# Changing an antibody Fv against a Pseudomonas DUF1652 protein

The target is a DUF1652 domain-containing protein from Pseudomonas, possibly just one domain of it. Its site combines a largely hydrophobic helical face, strands bearing charged side chains, and a short nonpolar loop.

Target sequence: MKNGLESAGRALSYGLQPYRVDCRRDSPATLVAQIFHPQEPLLLIRINLTNEEANNPFKLNATVTRLRSQLDALAAYVSSVVLADGEERCLRA

Starting Fv: VH: EVQLLESGPELVRLGASVKVSCKASGYDLTILGVYWVKQSHGKSLEWIGYINPLFEDLSYNQKFKGKATLTVDKSSSTAFMHLNSLTSEDSAVYYCARDPEYTPLAGDSDYWGQGTSVTVSS VL: DIVMTQAAPSVPVTPGESVSISCRSSKSLLFSNGNSFLYWFLQRPGQSPQLLIYRASNRLSGVPDRFSGSGSGTAFTLRISKVEAEDVGVYYCMQDVEDPYTFGGGTKLDVK

Here is the predicted structure of the unmutated complex.
Amino acid sequence: MKNGLESAGRALSYGLQPYRVDCRRDSPATLVAQIFHPQEPLLLIRINLTNEEANNPFKLNATVTRLRSQLDALAAYVSSVVLADGEERCLRA
Amino acid sequence: EVQLLESGPELVRLGASVKVSCKASGYDLTILGVYWVKQSHGKSLEWIGYINPLFEDLSYNQKFKGKATLTVDKSSSTAFMHLNSLTSEDSAVYYCARDPEYTPLAGDSDYWGQGTSVTVSS
Amino acid sequence: DIVMTQAAPSVPVTPGESVSISCRSSKSLLFSNGNSFLYWFLQRPGQSPQLLIYRASNRLSGVPDRFSGSGSGTAFTLRISKVEAEDVGVYYCMQDVEDPYTFGGGTKLDVK
């Protein structure tokens, strides 16, 4: 259903701000979400979601909470590498 | 600089097991992960699977489920691939590699191990 | 699985000439943000593969500007202008849109 894909994409985008989310249908039963760095053309993680995970508010919220923790850890790592190479960018914005 | 250093060549018997190691330096293996690729002599590349500890992500090509087991040892910064129940079809060069999407984070040096030759003999 | 097809298994070339290597995917590699998740690797004789191009058209730092990638969706091209002897090897395309990641069959650049 078209609205289900767009709705899941919007919910992920809202819950994972400031990360950018691109969501597409992988099969009749699954979606693929790609989560990008807020400013750079850098893909941080690709995840698969079942229709139930995408459409169940409790499962989607649990996924968002887990991903946020993981993405924040990745972002902190990226910031430490960038700062070691000089003051080129702030990735925490 | 990113470096992935694999263990040396293996000559193993039919039906045995082998464990290939891949030591990472220049990036945090537990954050950026690693994938494994098989190349049989004179043939194309086959993706075996991927492990990323940060995201708790462990994925196998269905063709290699039950054949390959991927693990990471954080303390030694080393990824491992275990191949069981070896047959002559498992004779190949095995590479570890980092996901190319993370290239800007770890410099522009080599992102592939040098390859581990596994030869299965009867 | 997404099938990656490189129709030409080999392309002979004379140094100084330009060449194009084609790759097609059985499924679109394009996302709504305009990125196609297509990669080009070179494997020189006796060496590991090395990344040349990511996201169809982005040249890795340190790769000579005679290498360029183009295409979108299901059809992609690697162009090598003014081929040099060091460009000999097998060129592979790869997708990472979905598991399993899959490679093309390879195109050997036979520099004469």
């Amino acid at each position: 259903m078209k609205n289900g894909l767009e709705s899941a994409g919007r919910a992920l985008s809202y819950g994972l701000q400031p990360y950018r989310v691109d969501c597409r249908r992988d099969s009749p039963a699954t979606l693929v979400a790609q989560i990008f760095h807020p400013q750079e053309p850098l893909l941080l993680i690709r995840i698969n979601l079942t229709n139930e995970e995408a459409n169940n508010p409790f499962k989607l919220n649990a996924t968002v909470t887990r991903l946020r923790s993981q993405l924040d850890a990745l972002a902190a790592y990226v910031s430490s590498v960038v700062l070691a190479d000089g003051e080129e960018r702030c990735l925490r914005a | 600089e990113v470096q992935l250093l694999e263990s040396g060549p293996e000559l193993v018997r039919l039906g045995a097991s082998v464990k290939v190691s891949c030591k990472a330096s220049g990036y945090d293996l537990t954050i950026l992960g690693v994938y494994w690729v098989k190349q049989s002599h004179g043939k194309s590349l086959e993706w075996i699977g991927y492990i990323n500890p940060l995201f708790e992500d462990l994925s196998y090509n269905q063709k290699f489920k039950g054949k390959a087991t991927l693990t990471v040892d954080k303390s030694s910064s080393t990824a491992f691939m275990h191949l069981n129940s070896l047959t002559s079809e498992d004779s190949a060069v095995y590479y570890c590699a980092r996901d190319p999407e993370y290239t800007p984070l770890a410099g522009d040096s080599d992102y592939w191990g040098q390859g581990t030759s596994v030869t299965v003999s009867s | 699985d997404i099938v990656m097809t490189q129709a030409a298994p080999s392309v002979p070339v004379t140094p100084g000439e330009s060449v194009s290597i084609s790759c097609r995917s059985s499924k679109s590699l394009l996302f709504s943000n305009g990125n196609s998740f297509l990669y080009w690797f070179l494997q020189r004789p006796g060496q590991s593969p090395q990344l040349l191009i990511y996201r169809a058209s982005n040249r890795l730092s340190g790769v000579p500007d005679r290498f360029s990638g183009s295409g979108s969706g299901t059809a992609f091209t690697l162009r090598i202008s003014k081929v040099e002897a060091e460009d000999v090897g097998v060129y592979y395309c790869m997708q990472d849109v979905e598991d399993p990641y899959t490679f093309g069959g390879g195109t050997k650049l036979d520099v004469k």

HC and LC mark the antibody's heavy and light chains, each numbered sequentially. All structures here are modeled, and every verdict on binding is a prediction drawn from them, with nothing measured. Each step starts from the baseline, the best design so far.

## Step 1: HC D28S and HC F55I

Problem: What happens with serine at HC 28 and isoleucine at HC 55?

Solution: Predicted affinity is far lower. In the baseline, HC Asp28 touches target Tyr77, and HC Phe55 nestles among target Ile45, Gln70, Leu71 and Leu74. The variant cannot be placed reliably. Losing the ring may be responsible, but the changes are not separated.

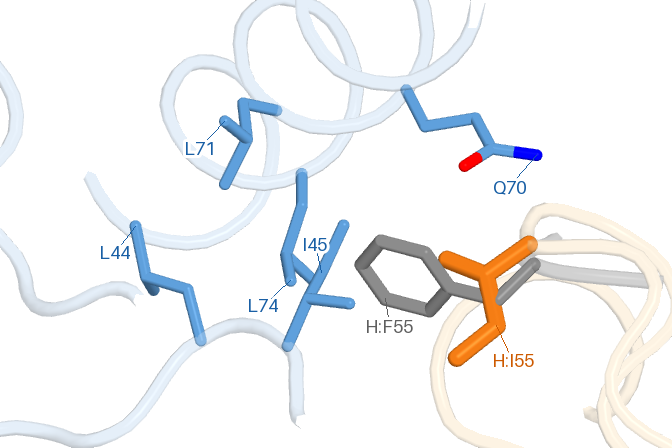
HC F55I near target Ile45, Leu71 and Leu74, with the old side chain gray, the new one orange and target residues blue. Dashes in these pictures mark polar contacts in a single prediction; the description keeps to bonds found in a majority of the models.

## Step 2: HC L54F

Problem: How does phenylalanine compare with leucine at this CDR-H2 position?

Solution: Computed binding goes down sharply. HC Leu54 rests on target Leu74 and has a backbone hydrogen bond with target Gln70. The variant's placement is uncertain, so crowding against the helix is only a guess.

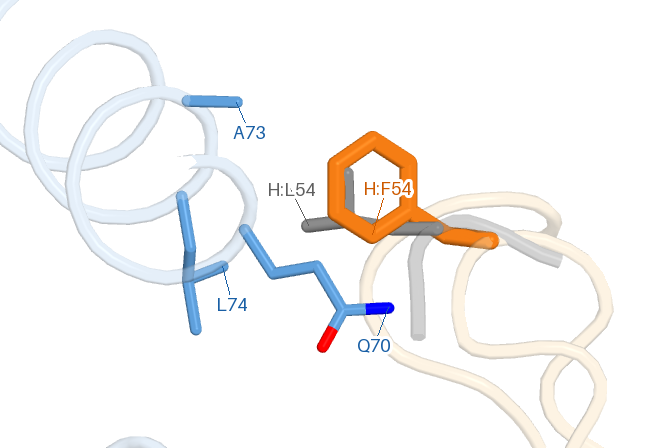
HC L54F beside target Gln70, Ala73 and Leu74.

## Step 3: LC D96N

Problem: What does removing a charge from CDR-L3 do?

Solution: Predicted affinity holds steady. Both residues make a backbone hydrogen bond with target Arg46, which needs no side-chain charge. The baseline stays.

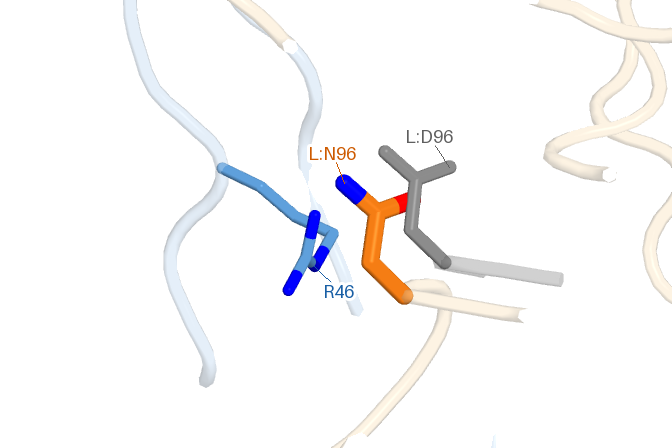
LC D96N beside target Arg46.

## Step 4: HC D28P and LC E98V

Problem: What if two acidic residues become nonpolar?

Solution: Computed binding is about the same. LC Val98 touches target Asp26 without the glutamate's like charge, and LC Lys27 no longer sits close to target Arg24. HC Pro28 still meets target Tyr77 but loses the backbone hydrogen bond. These effects may cancel, and neither change is kept.

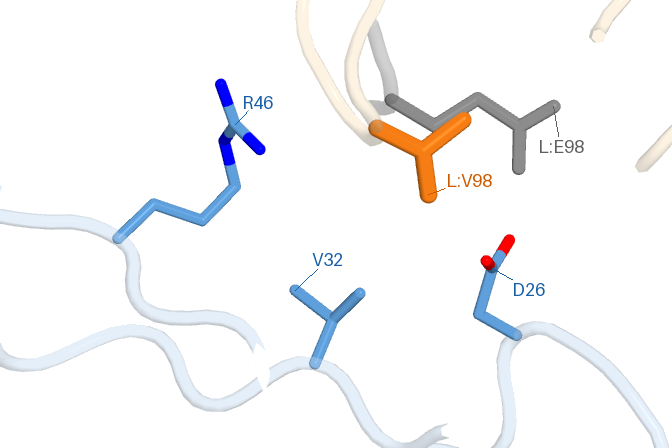
LC E98V with target Asp26, Val32 and Arg46.

## Step 5: LC S32A

Problem: How does the design fare without this CDR-L1 hydroxyl?

Solution: There is no clear predicted gain or loss. LC Ser32 hydrogen-bonds to target Asp22, which alanine only grazes. Those bonds may be worth little, perhaps because water can replace them. Serine stays.

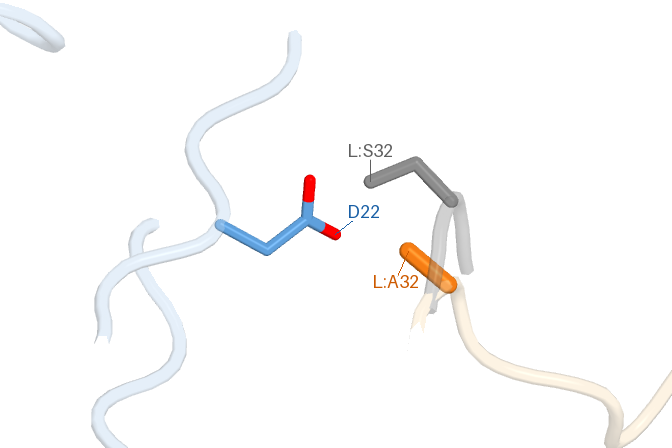
LC S32A beside target Asp22.

## Step 6: HC F55G and LC F37L

Problem: What follows from replacing a phenylalanine in each chain?

Solution: The variant is expected to be a much weaker binder. It gives up the HC ring against the target helix and the LC ring against target Phe36 and Leu43, and no dependable arrangement emerges. Either loss could contribute.

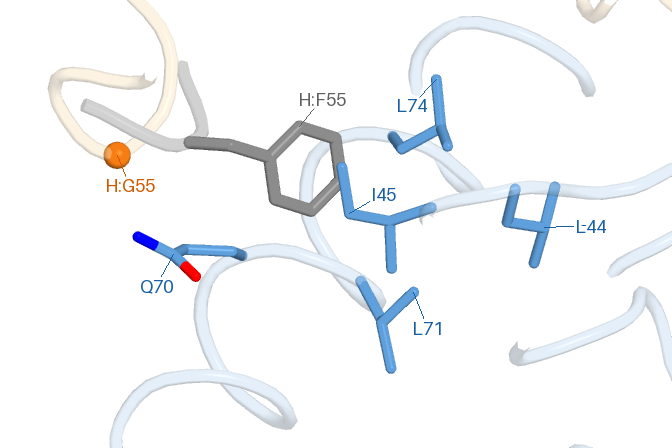
HC F55G, laid onto the earlier design's pose, near target Ile45, Leu71 and Leu74.

## Step 7: HC D57Q

Problem: What does a longer, neutral side chain do here in CDR-H2?

Solution: Predicted affinity is higher. HC Asp57 hardly reaches target Ile45, whereas glutamine lies against it and hydrogen-bonds to the backbone of target Arg46. Extra reach and an amide that can donate a hydrogen bond probably explain this. The salt bridge to Arg46 also shifts from LC Asp99 to LC Asp96. This becomes the baseline.

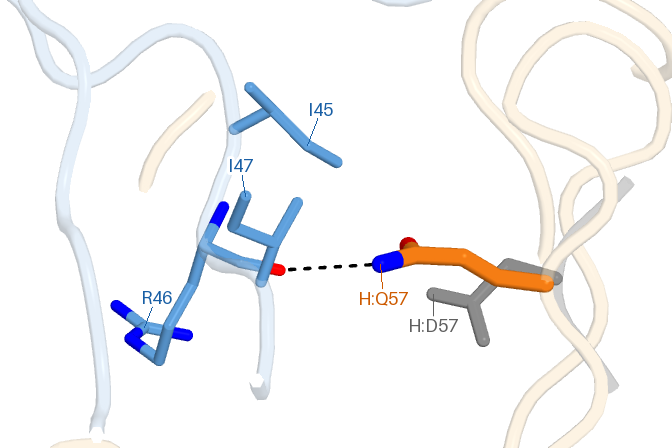
HC D57Q alongside target Ile45, Arg46 and Ile47.

## Step 8: LC F31Y

Problem: What if this CDR-L1 ring carries a hydroxyl?

Solution: Computed binding barely moves. LC Phe31 covers target Asp22, Arg24 and Gln34, while tyrosine meets target Phe36 instead. LC Asp96 loses its salt bridge and LC Tyr101 its hydrogen bond to target Arg46, though new packing may compensate. The change is dropped.

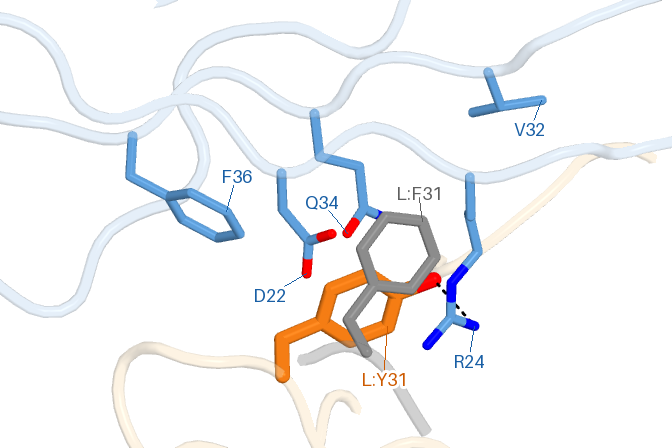
LC F31Y among target Asp22, Arg24, Gln34 and Phe36.

## Step 9: HC D28R and LC F31G

Problem: How do arginine in CDR-H1 and glycine in CDR-L1 fare together?

Solution: The pair brings a predicted loss. HC Arg28 preserves the contacts with target Tyr77, but LC Gly31 has no lasting hold on the strands, and the same bonds to target Arg46 go as in step 8. The missing ring is the likelier cause, though it is not tested alone.

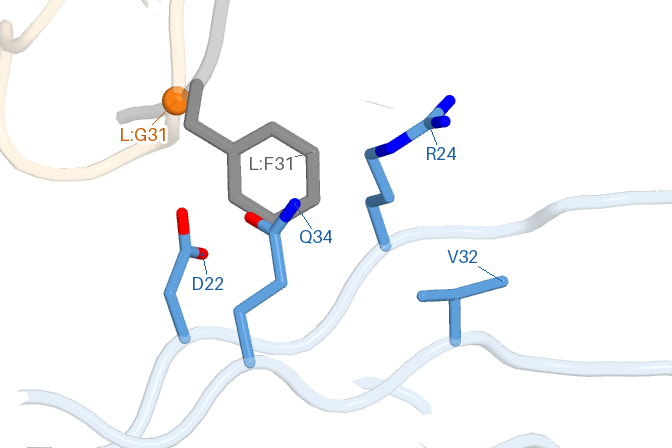
LC F31G facing target Asp22, Arg24 and Gln34.

## Step 10: HC I31T and LC E98D

Problem: What comes of threonine in CDR-H1 and a shorter acid in CDR-L3?

Solution: Computed binding goes down. HC Ile31 spans target Leu74 and Tyr77, but threonine reaches only Tyr77. LC Asp98 gains a salt bridge with target Arg24 while remaining near the like-charged target Asp26. Lost hydrophobic contact may outweigh the bridge, but either change could be responsible.

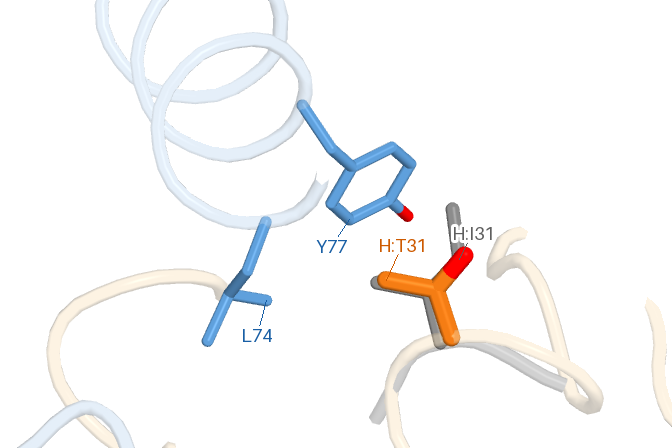
HC I31T beside target Leu74 and Tyr77.

## Step 11: LC S32Y and LC F37L

Problem: What if CDR-L1 adds one ring and gives up another?

Solution: Predicted affinity is little changed. LC Tyr32 trades serine's hydrogen bond to target Asp22 for one to target Arg20, and leans on Arg20 and Phe36. LC Leu37 loses the ring's contact with target Gln34 and Phe36 and only brushes Leu43. The two may offset each other, and neither is retained.

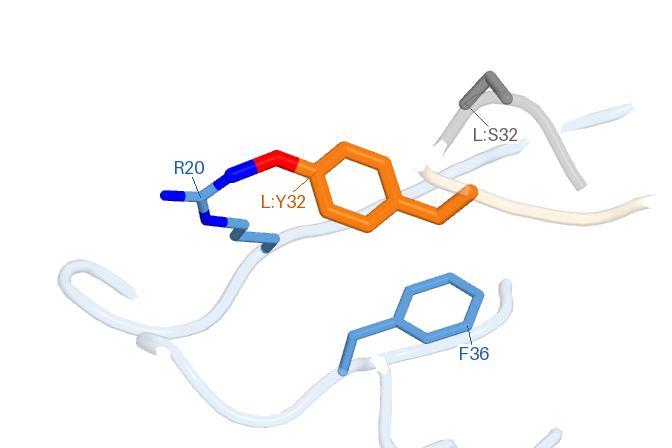
LC S32Y near target Arg20 and Phe36, with the old binder laid onto the new pose.

## Step 12: HC L54F

Problem: How does this change fare with HC Gln57 now nearby?

Solution: Again the predicted loss is large. Leucine's contacts with target Gln70 and Leu74 give way to a complex too uncertain to interpret. The repeat suggests that phenylalanine fits poorly here.

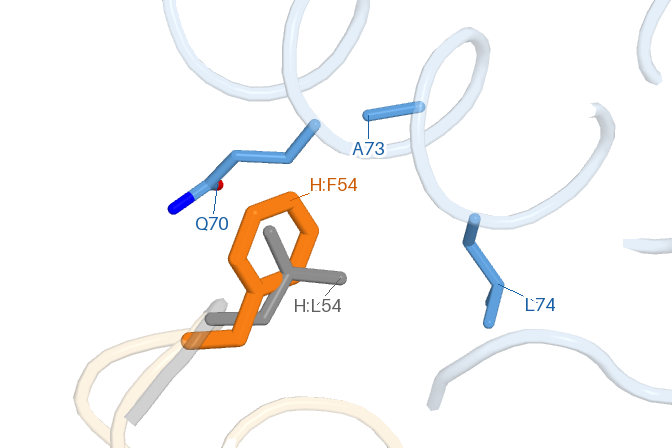
HC L54F with target Gln70, Ala73 and Leu74.

## Step 13: HC L32R

Problem: What does a positive charge do at this CDR-H1 position?

Solution: Predicted affinity is lower. HC Leu32 sits against target Tyr77, whereas arginine finds no stable partner. HC Tyr102 also loses its hydrogen bond to the backbone of target Leu44. A nonpolar side chain seems to suit this spot better.

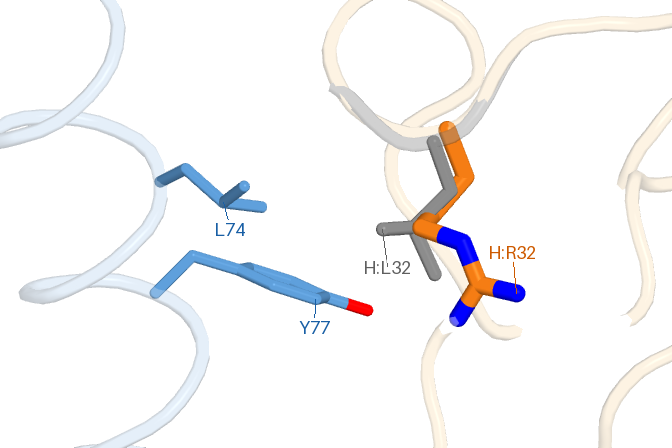
HC L32R near target Leu74 and Tyr77.

## Step 14: HC I31F and LC D96N

Problem: What happens with a ring in CDR-H1 and an amide in CDR-L3?

Solution: This design is expected to be a stronger binder. HC Phe31 keeps isoleucine's contacts with target Leu74 and Tyr77 and extends to Ala73. LC Asn96 replaces the salt bridge to target Arg46 with a hydrogen bond. LC D96N alone makes little difference in step 3, which points toward broader helix coverage as the cause, although that baseline differs. Both changes carry forward.

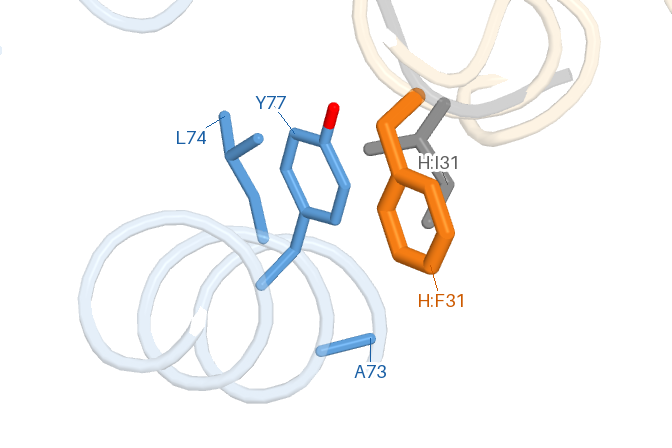
HC I31F beside target Ala73, Leu74 and Tyr77.

## Step 15: HC D28N

Problem: How does asparagine compare with aspartate at HC 28?

Solution: Computed binding stays level. Both touch target Tyr77 and make a backbone hydrogen bond with it, so the charge appears unimportant. Aspartate remains.

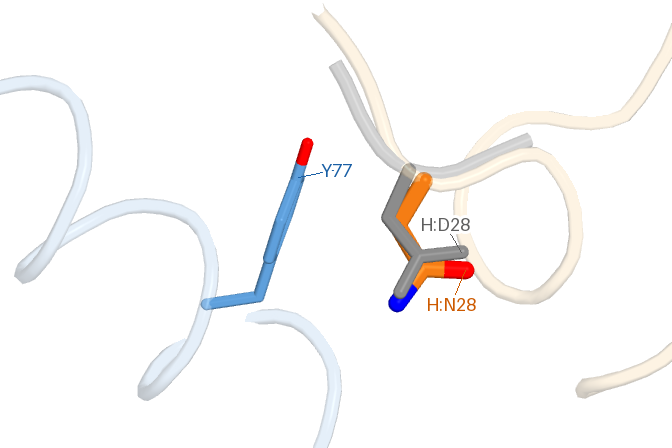
HC D28N beside target Tyr77.

## Step 16: HC Y102D

Problem: What if a CDR-H3 tyrosine becomes a small acid?

Solution: Predicted affinity is about the same. HC Tyr102 touches target Leu44 and hydrogen-bonds to its backbone, while aspartate makes no consistent contact. The contacts do not explain why this costs so little. The baseline keeps tyrosine.

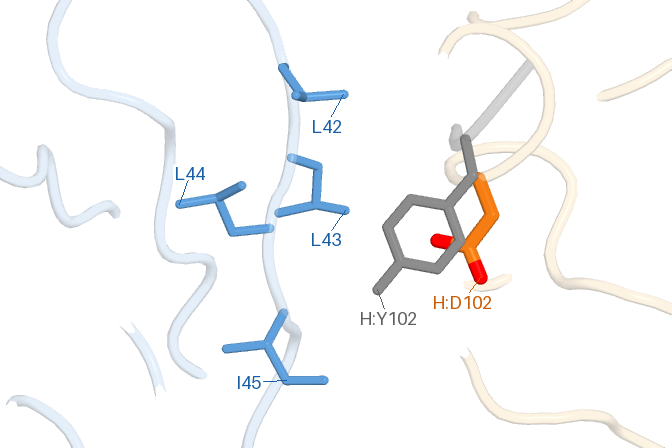
HC Y102D near target Leu42, Leu43, Leu44 and Ile45.

## Step 17: LC F37Y

Problem: What does a hydroxyl do on the ring at LC 37?

Solution: Computed binding goes up. Tyrosine keeps phenylalanine's contact with target Phe36, exchanges Gln34 for Leu43, and hydrogen-bonds to the backbone of target Pro41. Elsewhere, HC Glu101 and LC Leu30 gain hydrogen bonds to the target, while LC Arg55 and LC Asn33 lose theirs. Combining packing with a polar tip plausibly suits this loop, and the change joins the baseline.

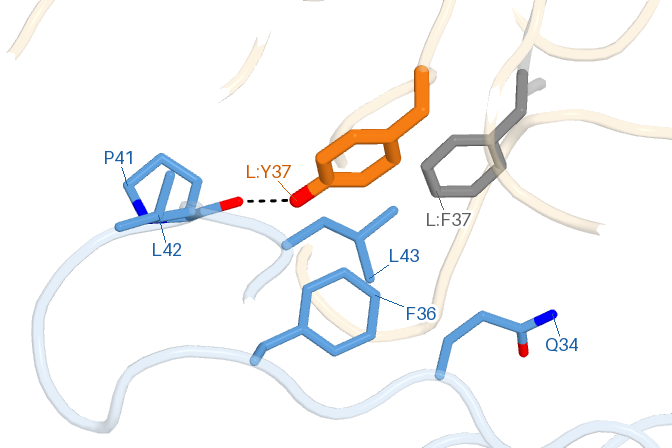
LC F37Y among target Phe36, Pro41 and Leu43.

## Step 18: LC N35Y

Problem: How does tyrosine fare in place of this CDR-L1 asparagine?

Solution: Predicted affinity is essentially unchanged. Either residue rests on target Pro41, and the larger one finds no additional partner. Asparagine stays.

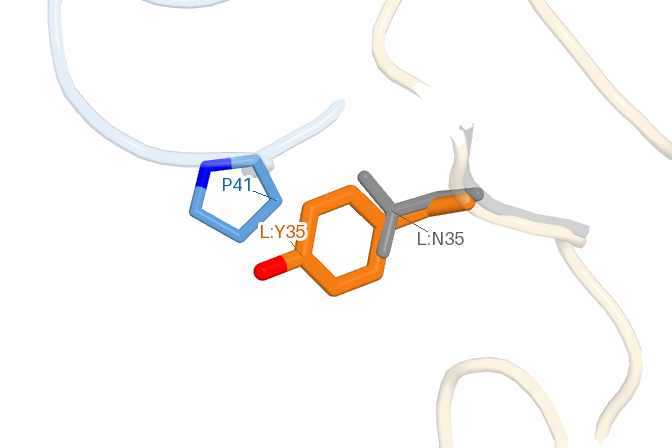
LC N35Y beside target Pro41.

## The design with HC I31F, HC D57Q, LC F37Y and LC D96N

The best design is the one from step 17, which is expected to be a far stronger binder than the starting Fv.

Final Fv: VH: EVQLLESGPELVRLGASVKVSCKASGYDLTFLGVYWVKQSHGKSLEWIGYINPLFEQLSYNQKFKGKATLTVDKSSSTAFMHLNSLTSEDSAVYYCARDPEYTPLAGDSDYWGQGTSVTVSS VL: DIVMTQAAPSVPVTPGESVSISCRSSKSLLFSNGNSYLYWFLQRPGQSPQLLIYRASNRLSGVPDRFSGSGSGTAFTLRISKVEAEDVGVYYCMQNVEDPYTFGGGTKLDVK

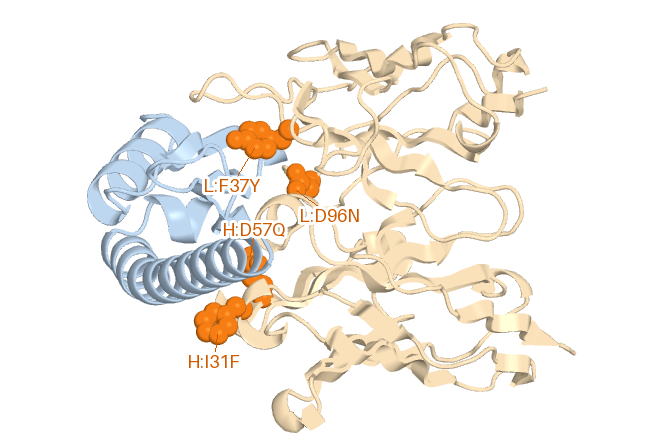
The final complex, with the target pale blue, the binder pale orange and side chains that differ from the start as orange spheres.

## What this target wants

Around target Leu74 and Tyr77, the predictions favor hydrophobic side chains: phenylalanine at HC 31 and HC 55, and leucine at HC 32 and HC 54.

Along the strands and loop, they favor side chains that both pack and hydrogen-bond to the target's backbone, namely HC Gln57 at target Ile45 and Arg46, and LC Tyr37 at target Phe36 and Pro41. An aromatic residue at LC 31 also appears useful. Target Arg46 is surrounded by polar partners, including LC Asn96, Asp99 and Tyr101. HC 28, HC 102, LC 32 and LC 35 look more permissive.

The predictions argue against phenylalanine at HC 54 and arginine at HC 32. Less firmly, because the evidence comes from paired changes, they discourage shrinking HC Phe55, placing threonine at HC 31 or stripping the ring from LC 31.